# A minibinder on the helical face of a bacterial PIN domain protein

The binder covers a mostly helical surface of its target, a bacterial PIN domain-containing protein. Leucine, isoleucine and aromatic side chains form a hydrophobic patch there, bordered by charged and polar residues.

Target sequence: MPGLSVVLDTSVLVLGLAYPASIPGHIINAWRQSALNVVLSHYILDEMIRVLPRLSRIQMTPAEIRDLANSFMFLADVVEPQGSQDSNLRDSGDQPVLLTLITAQTDYLVTGDKDLLALARDYPIVTPAEFWSRHGE

Starting minibinder, 70 residues: RRKKRRRYKKRFKKYVKKYEKKHGDLSGFDYEDFVRATVKDPEMKPFLQAVYNAAKNPKNKILYDFLLGD

Predicted structure:
């Protein structure tokens, strides 16, 4: 998958960190091995910071979560979502994630979110399983 | 920028692993020596701090495996 760029949504990041053997886990491993170019926004990173402490499997202090977020900000391309919202997206909370994809023009947005996936005819939005089936080992 | 980030990550990981092999552990691993032995770009400091903290605290498995794992 050399040269591929993706936006990863919060659930892919969190599940990949919590469950390294999962398909999201394999995607995270591809990123840390520099096989995949990842684009994020502060919206996605802020949501990850809020969600990680809620998972009992994730036993990280606030300082460790901050170090993780700083590492992600260094290793990913971080963009600020720009542009107009898409009225076809049912959940307004997903607009910043969609705009991250639009702003960065990545090859894919990888997400399990059904509201985002409903726009897959108009945007390159795929599930983790579909992404990995096409580009994984 | 991406190639620069990949080189920095590789260099930092290599430095930590070399130190551990030479000294048997990381108890004497020092932040100032680490910064001096790597690149002194101020934009690197939060990332350098994260790598240093991961090296000194292997109980943070998520951070350690992401930054320093094989």
């Amino acid at each position: 998958m050399p040269g591929l760029s993706v936006v990863l949504d919060t659930s892919v990041l969190v599940l990949g960190l919590a469950y390294p053997a999962s398909i999201p886990g394999h995607i995270i491993n591809a990123w840390r091995q520099s096989a995949l170019n990842v684009v994020l926004s502060h919206y996605i990173l802020d949501e990850m910071i809020r969600v990680l402490p809620r998972l009992s499997r994730i036993q990280m202090t606030p300082a460790e979560i901050r170090d993780l977020a700083n590492s992600f900000m260094f290793l990913a391309d971080v963009v600020e979502p720009q542009g107009s919202q898409d009225s076809n997206l049912r959940d307004s909370g997903d607009q910043p994630v969609l705009l991250t994809l639009i702003t960065a023009q990545t090859d894919y947005l990888v997400t399990g979110d059904k509201d985002l996936l409903a726009l897959a005819r108009d945007y390159p939005i795929v599930t983790p399983a579909e992404f990995w089936s096409r580009h994984g080992e | 920028r991406r190639k620069k980030r990949r080189r920095y990550k590789k260099r930092f990981k290599k430095y930590v692993k070399k130190y551990e092999k030479k000294h048997g552990d990381l108890s004497g691993f020092d932040y100032e020596d680490f910064v001096r032995a790597t690149v002194k770009d101020p934009e690197m400091k939060p990332f350098l701090q994260a790598v240093y903290n991961a090296a000194k605290n292997p109980k943070n498995k998520i951070l350690y495996d992401f930054l320093l794992g094989d």

All structures and binding outcomes here are computed predictions, not measurements.

The binder's helix 1 runs past target R32, S34, N37 and D77. Helix 3 lies along target D67, S71 and F74, while helix 4 covers the region around target L17, I28 and L68. Each step alters the parent sequence, meaning the best binder so far, and its substitutions are carried forward only if predicted binding improves.

## Helix 4 and the polar edge under helix 1

Problem 1. Up, down or flat: predicted binding after F66->I?

Solution. Far down. In the parent sequence, F66 on helix 4 nestles among target I28, W31, R32, F72 and L75. With isoleucine, the binder cannot be placed reliably on the target. A shorter, branched side chain probably cannot fill the pocket as the aromatic ring does.

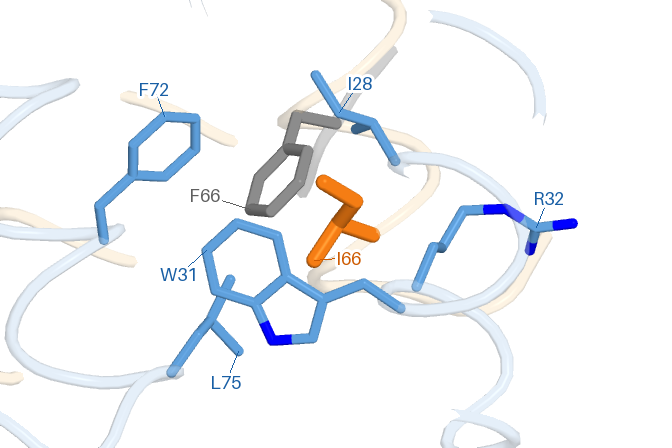
F66->I, with the old side chain gray, the new one orange, and target I28, W31, R32, F72 and L75 blue. Throughout, dashed lines are the polar contacts of just the one model drawn; only those that persist from model to model count as bonds in the text.

Problem 2. Would the R6->K variant be expected to bind less well than the parent sequence?

Solution. No, about as well. R6 on helix 1 rests against target S34 and hydrogen bonds to target N37. Lysine keeps the positive charge and the S34 contact but loses the hydrogen bond, at no evident cost in this background.

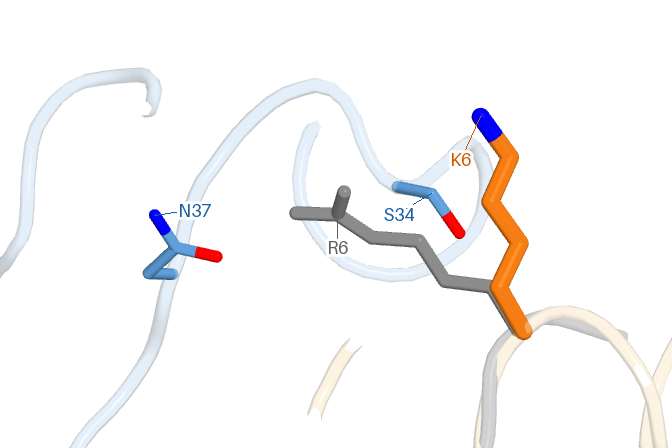
R6->K beside target S34 and N37.

Problem 3. Compared with the parent sequence, does the K61->S version have improved predicted binding?

Solution. Yes, it improves, and K61->S is carried forward. In the loop before helix 4, neither lysine nor serine touches the target consistently, and binder N60 loses its contact with target E64. The contacts do not explain the gain.

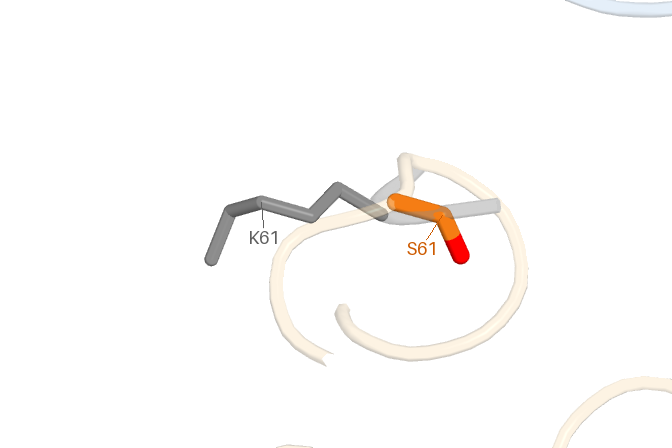
K61->S, with no target residue close enough to draw.

Problem 4. Does the D65->N variant show enhanced modelled affinity over the parent sequence?

Solution. No, it is comparable. D65 on helix 4 only grazes target R32, whereas N65 and its neighbour F66 hydrogen bond to it through their backbones. Binder R5 also meets target L75, but binder R6 loses its hydrogen bond to target N37. These changes may offset one another.

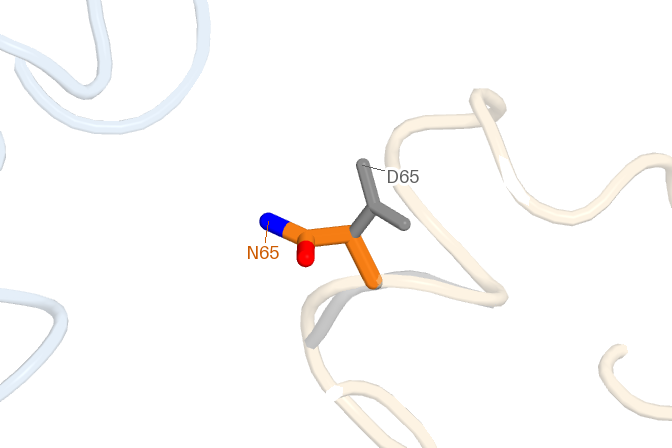
D65->N, shown without target residues because none is near enough.

Problem 5. Now that S61 is in place, does R6->K give the target a stronger predicted partner?

Solution. No, a weaker one. Lysine again touches target S34 and lacks arginine's hydrogen bond to target N37, while binder R5 gains contact with target L75. The same bond disappears harmlessly in steps 2 and 4, so its loss is an incomplete explanation. The effect may depend on the surrounding sequence.

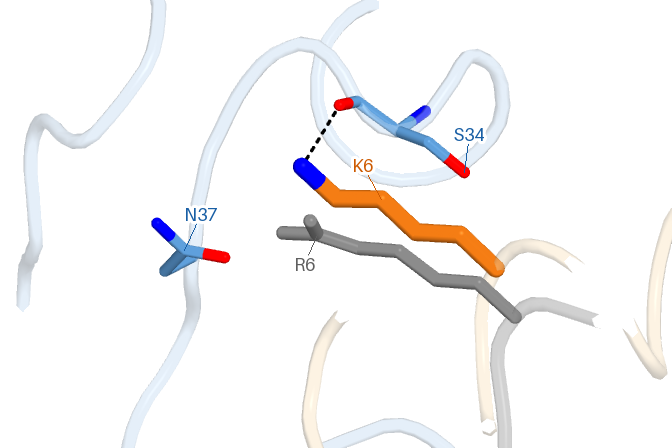
R6->K with target S34 and N37.

## Helices 3 and 4 and the binder's tail

Problem 6. Is computed binding up, down or flat after F47->G + I62->R?

Solution. Sharply down. F47 on helix 3 normally lies against target S71, F74 and L75, and I62 on helix 4 against target L17, I58 and M60. The variant has no dependable bound arrangement. Glycine removes a ring and can loosen a helix, while arginine brings charge to a hydrophobic patch. Either or both could be responsible.

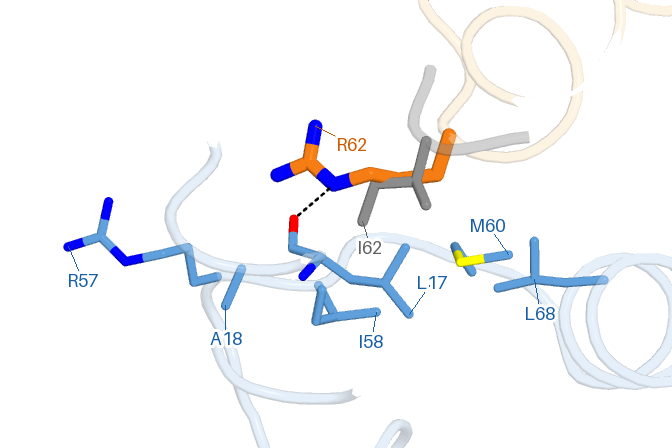
I62->R among target L17, A18, R57, I58, M60 and L68.

Problem 7. Is the D70->T variant predicted to bind less well than the parent sequence?

Solution. Yes, less well. The binder's terminal residue keeps its backbone hydrogen bond to target Q33. Elsewhere, binder R5 gains target L75 and binder R6 loses its bond to target N37, as in the neutral step 4. The contacts therefore leave the decline unexplained.

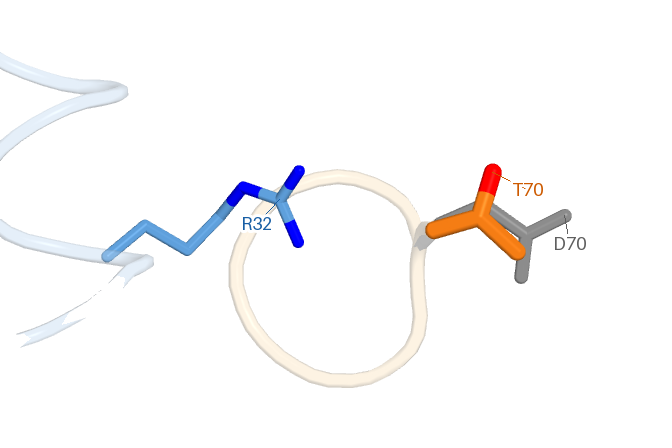
D70->T near target R32.

Problem 8. Against the parent sequence, has modelled binding improved in the F66->V version?

Solution. No, it declines steeply. F66 in this parent touches target I28, W31, R32, L68, F72 and L75. Valine retains only the packing against L68 and adds a backbone hydrogen bond to R32. That bond apparently cannot make up for a largely vacated pocket.

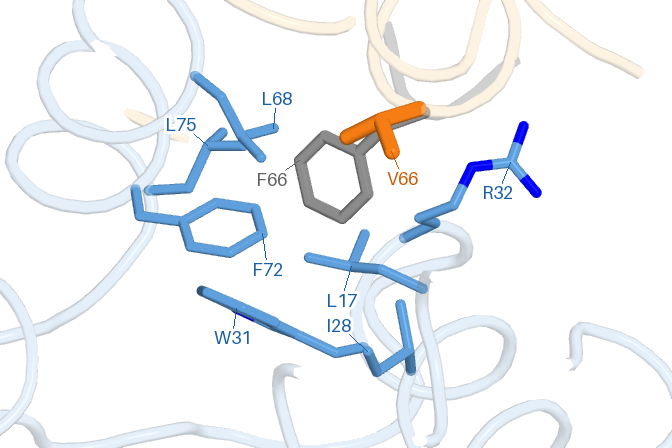
F66->V amid target L17, I28, W31, R32, L68, F72 and L75.

Problem 9. Does P46->A enhance predicted affinity over the parent sequence?

Solution. No, it diminishes it. P46 on helix 3 has no lasting target contact in this parent. Alanine touches target N70, and binder F66 gains a backbone hydrogen bond to target R32. Added contacts do not account for a loss, so perhaps proline's rigid ring helps shape this part of the binder.

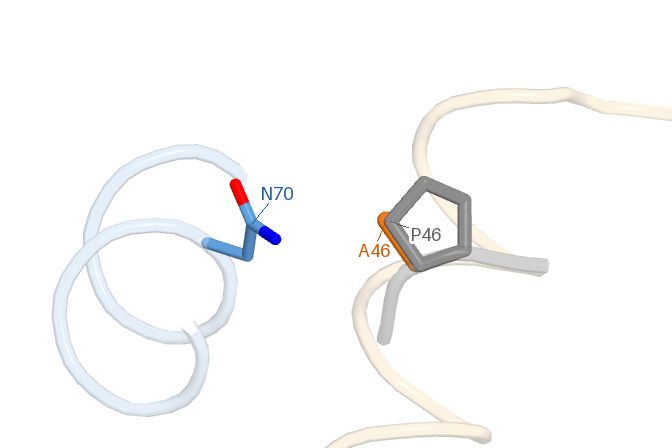
P46->A next to target N70.

Problem 10. On the parent sequence carrying S61, is F66->I expected to make a stronger partner for the target?

Solution. No, a far weaker one. Isoleucine touches target L17 and L68, giving up the ring's contacts with target I28, W31, R32, F72 and L75. Binder N57 also loses its hydrogen bond to target E64. Together with valine, this suggests that the pocket needs size and shape as well as hydrophobicity.

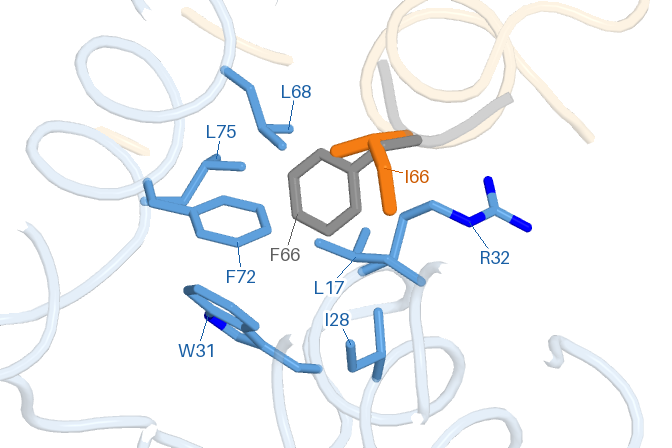
F66->I amid target L17, I28, W31, R32, L68, F72 and L75.

Problem 11. Up, down or flat: modelled binding after A50->S?

Solution. Down by a wide margin. A50 on helix 3 sits against target D67, and the serine variant yields no trustworthy placement. A hydroxyl may be hard to fit or to hydrate in such a close contact, and serine also favors helices less than alanine does.

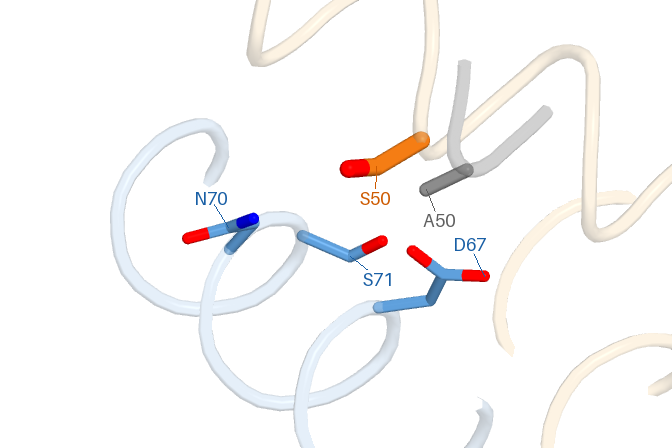
A50->S facing target D67, N70 and S71.

## The borders of the hydrophobic patch

Problem 12. Would K9->Y + D65->N be predicted to bind less well than the parent sequence?

Solution. No, better, and both substitutions are carried forward. K9 on helix 1 touches target L75 and hydrogen bonds to the backbone of target R32, while tyrosine keeps only the L75 contact. The backbones of binder N65 and F66 now bond to R32, and binder R6 bonds to target S34. Binder K13 no longer sits close to the like-charged R32, and binder D70 loses its backbone bond to target Q33.

Since D65->N alone is neutral in step 4, the gain seems to require tyrosine, by itself or together with N65. It plausibly covers L75 while reducing positive charge near R32.

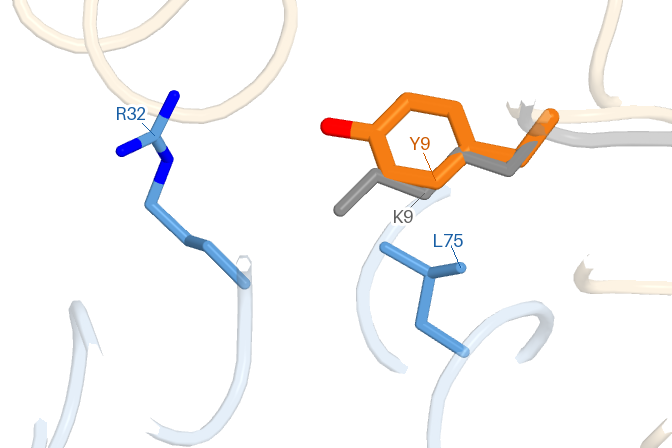
K9->Y beside target R32 and L75.

Problem 13. Relative to the parent sequence, does the I62->A version improve computed binding?

Solution. No, it declines. Isoleucine fits against target L17, I58 and M60, whereas alanine only brushes I58 and M60. Binder N57 loses its bond to target E64, although binder D70 gains a backbone bond to target R32. A methyl group is probably too small to cover this hydrophobic spot.

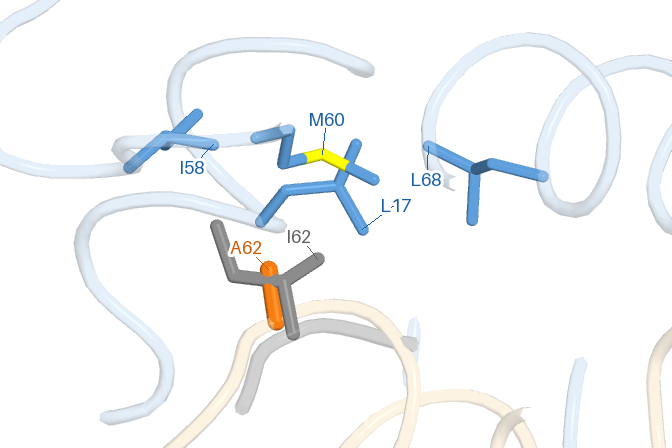
I62->A with target L17, I58, M60 and L68.

Problem 14. Does the R5->K variant show enhanced predicted affinity?

Solution. No, it is comparable to the parent sequence. Both side chains reach from helix 1 to lie against target F74 and hydrogen bond to its backbone. Only arginine forms a salt bridge with target D77, which suggests that this bridge contributes little.

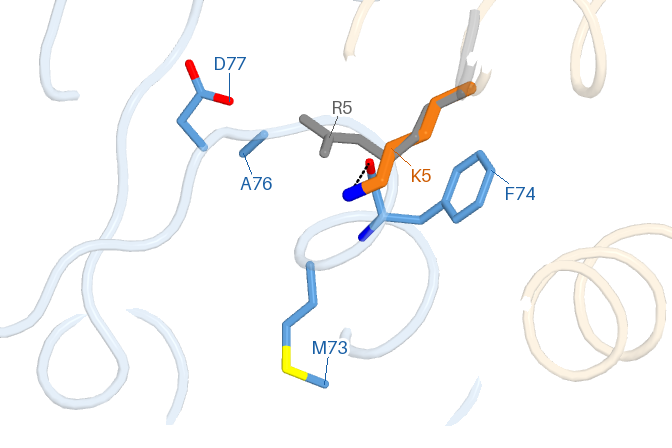
R5->K near target M73, F74, A76 and D77.

Problem 15. Does D70->N give the target a stronger modelled partner than the parent sequence?

Solution. No, an equivalent one. Binder D70 now only skims target R32 and Q33, and asparagine adds a hydrogen bond to R32 without evident benefit. The side chain's negative charge seems dispensable here, so charge loss alone is a doubtful explanation for threonine's result in step 7.

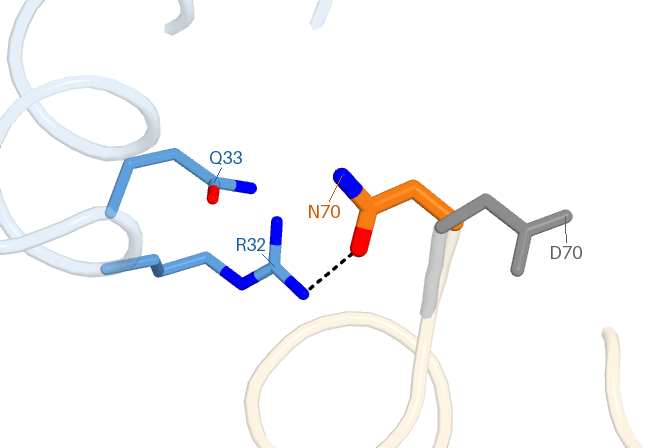
D70->N beside target R32 and Q33.

## Around the target helix bearing S71 and F74

Problem 16. Does predicted binding go up, go down or stay flat after N57->R + L67->R?

Solution. It goes far down. In the parent sequence, loop residue N57 hydrogen bonds to target E64, and L67 on helix 4 leans on target S71. The variant's position on the target is uncertain. Long, charged side chains may crowd these sites despite the acidic target residues nearby, but the two effects cannot be separated.

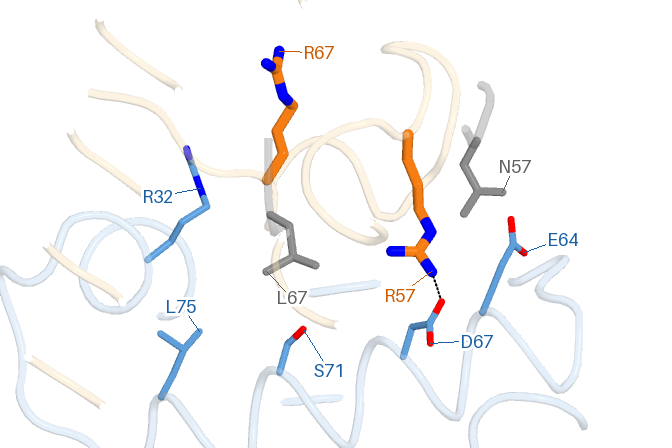
N57->R + L67->R with target R32, E64, D67, S71 and L75.

Problem 17. Would the R5->M + F47->Y variant be expected to bind less well than the parent sequence?

Solution. Yes, far less well. Methionine still touches target F74 but loses the hydrogen bond to its backbone and the salt bridge to target D77. Tyrosine keeps F74 but trades target S71 and L75 for target N70. Binder R2 leaves target N37 and D77 for the backbone of target M73, F74 and A76, and binder R6 loses its bond to target S34. The added hydroxyl may displace the ring, though neither substitution is tested alone.

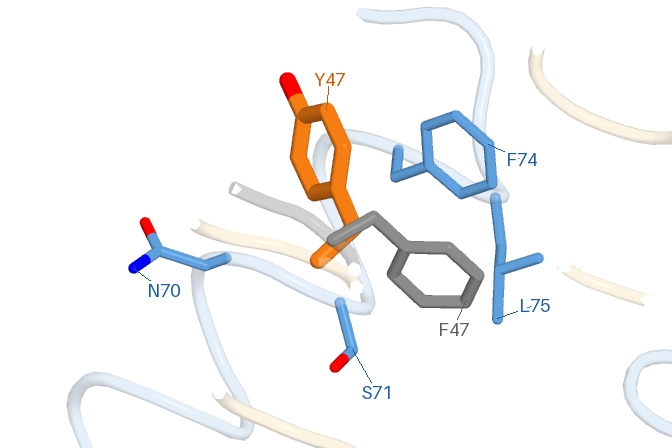
F47->Y against target N70, S71, F74 and L75.

Problem 18. Compared with the parent sequence, is predicted binding improved in the L68->D version?

Solution. No, it declines greatly. Binder L68 on helix 4 makes only glancing contact with target R32, yet the aspartate variant has no reliable bound structure. Target contacts explain little here. Leucine may support the binder's own fold, which a charged residue poorly suited to helices could disturb.

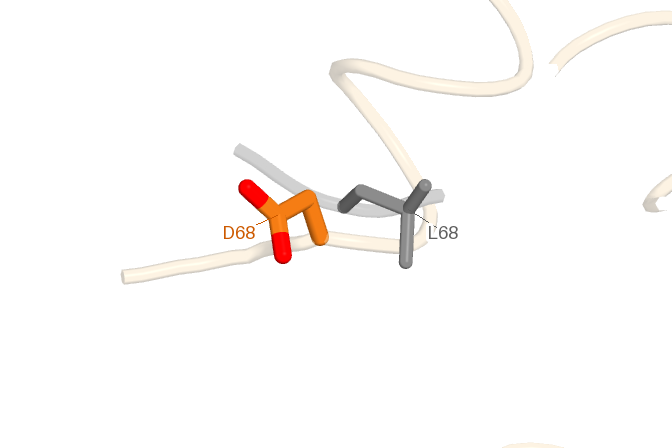
L68->D, with no target residue within drawing distance.

Problem 19. Is M44->S predicted to give the target a stronger partner than the parent sequence?

Solution. Yes, a stronger one, and M44->S is kept. Both methionine and serine touch target F74 from helix 3. With serine, binder Y8 also settles against F74, and binder R5 gains a hydrogen bond to the backbone of target M73 while losing its salt bridge to target D77. The smaller side chain may leave room for helix 1 to fit around F74.

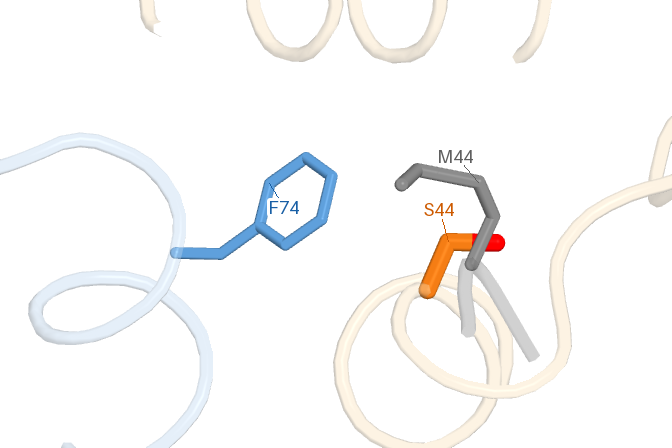
M44->S next to target F74.

## The whole interface

The best design combines K9->Y + M44->S + K61->S + D65->N. It is predicted to bind far better than the starting design, and its interface is modelled with confidence.

Final sequence: RRKKRRRYYKRFKKYVKKYEKKHGDLSGFDYEDFVRATVKDPESKPFLQAVYNAAKNPKNSILYNFLLGD

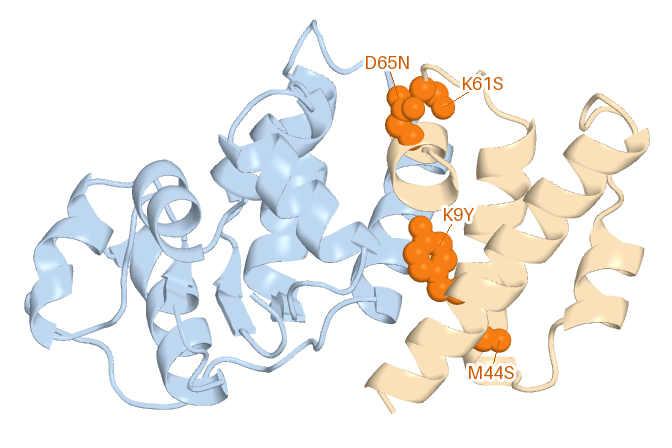
The final complex, with the target pale blue, the binder pale orange and the side chains that differ from the start as orange spheres.

The predictions favor a binder that fills the target's hydrophobic patch. It needs phenylalanine at 66 for the pocket around target W31 and F72, a bulky hydrophobic residue such as isoleucine at 62, and alanine at 50 against target D67. Binder F47, N57 and L67 also look worth keeping, though the evidence comes only from paired substitutions. Binder P46 and L68 are favored despite having little target contact.

At the edges, the predictions favor serine at 44 and 61, tyrosine at 9 alongside asparagine at 65, and arginine as the safer choice at 6. Lysine at 5 and asparagine at 70 are tolerated. The choices to avoid are smaller branched residues at 66, alanine at 46 or 62, serine at 50, aspartate at 68 and threonine at 70.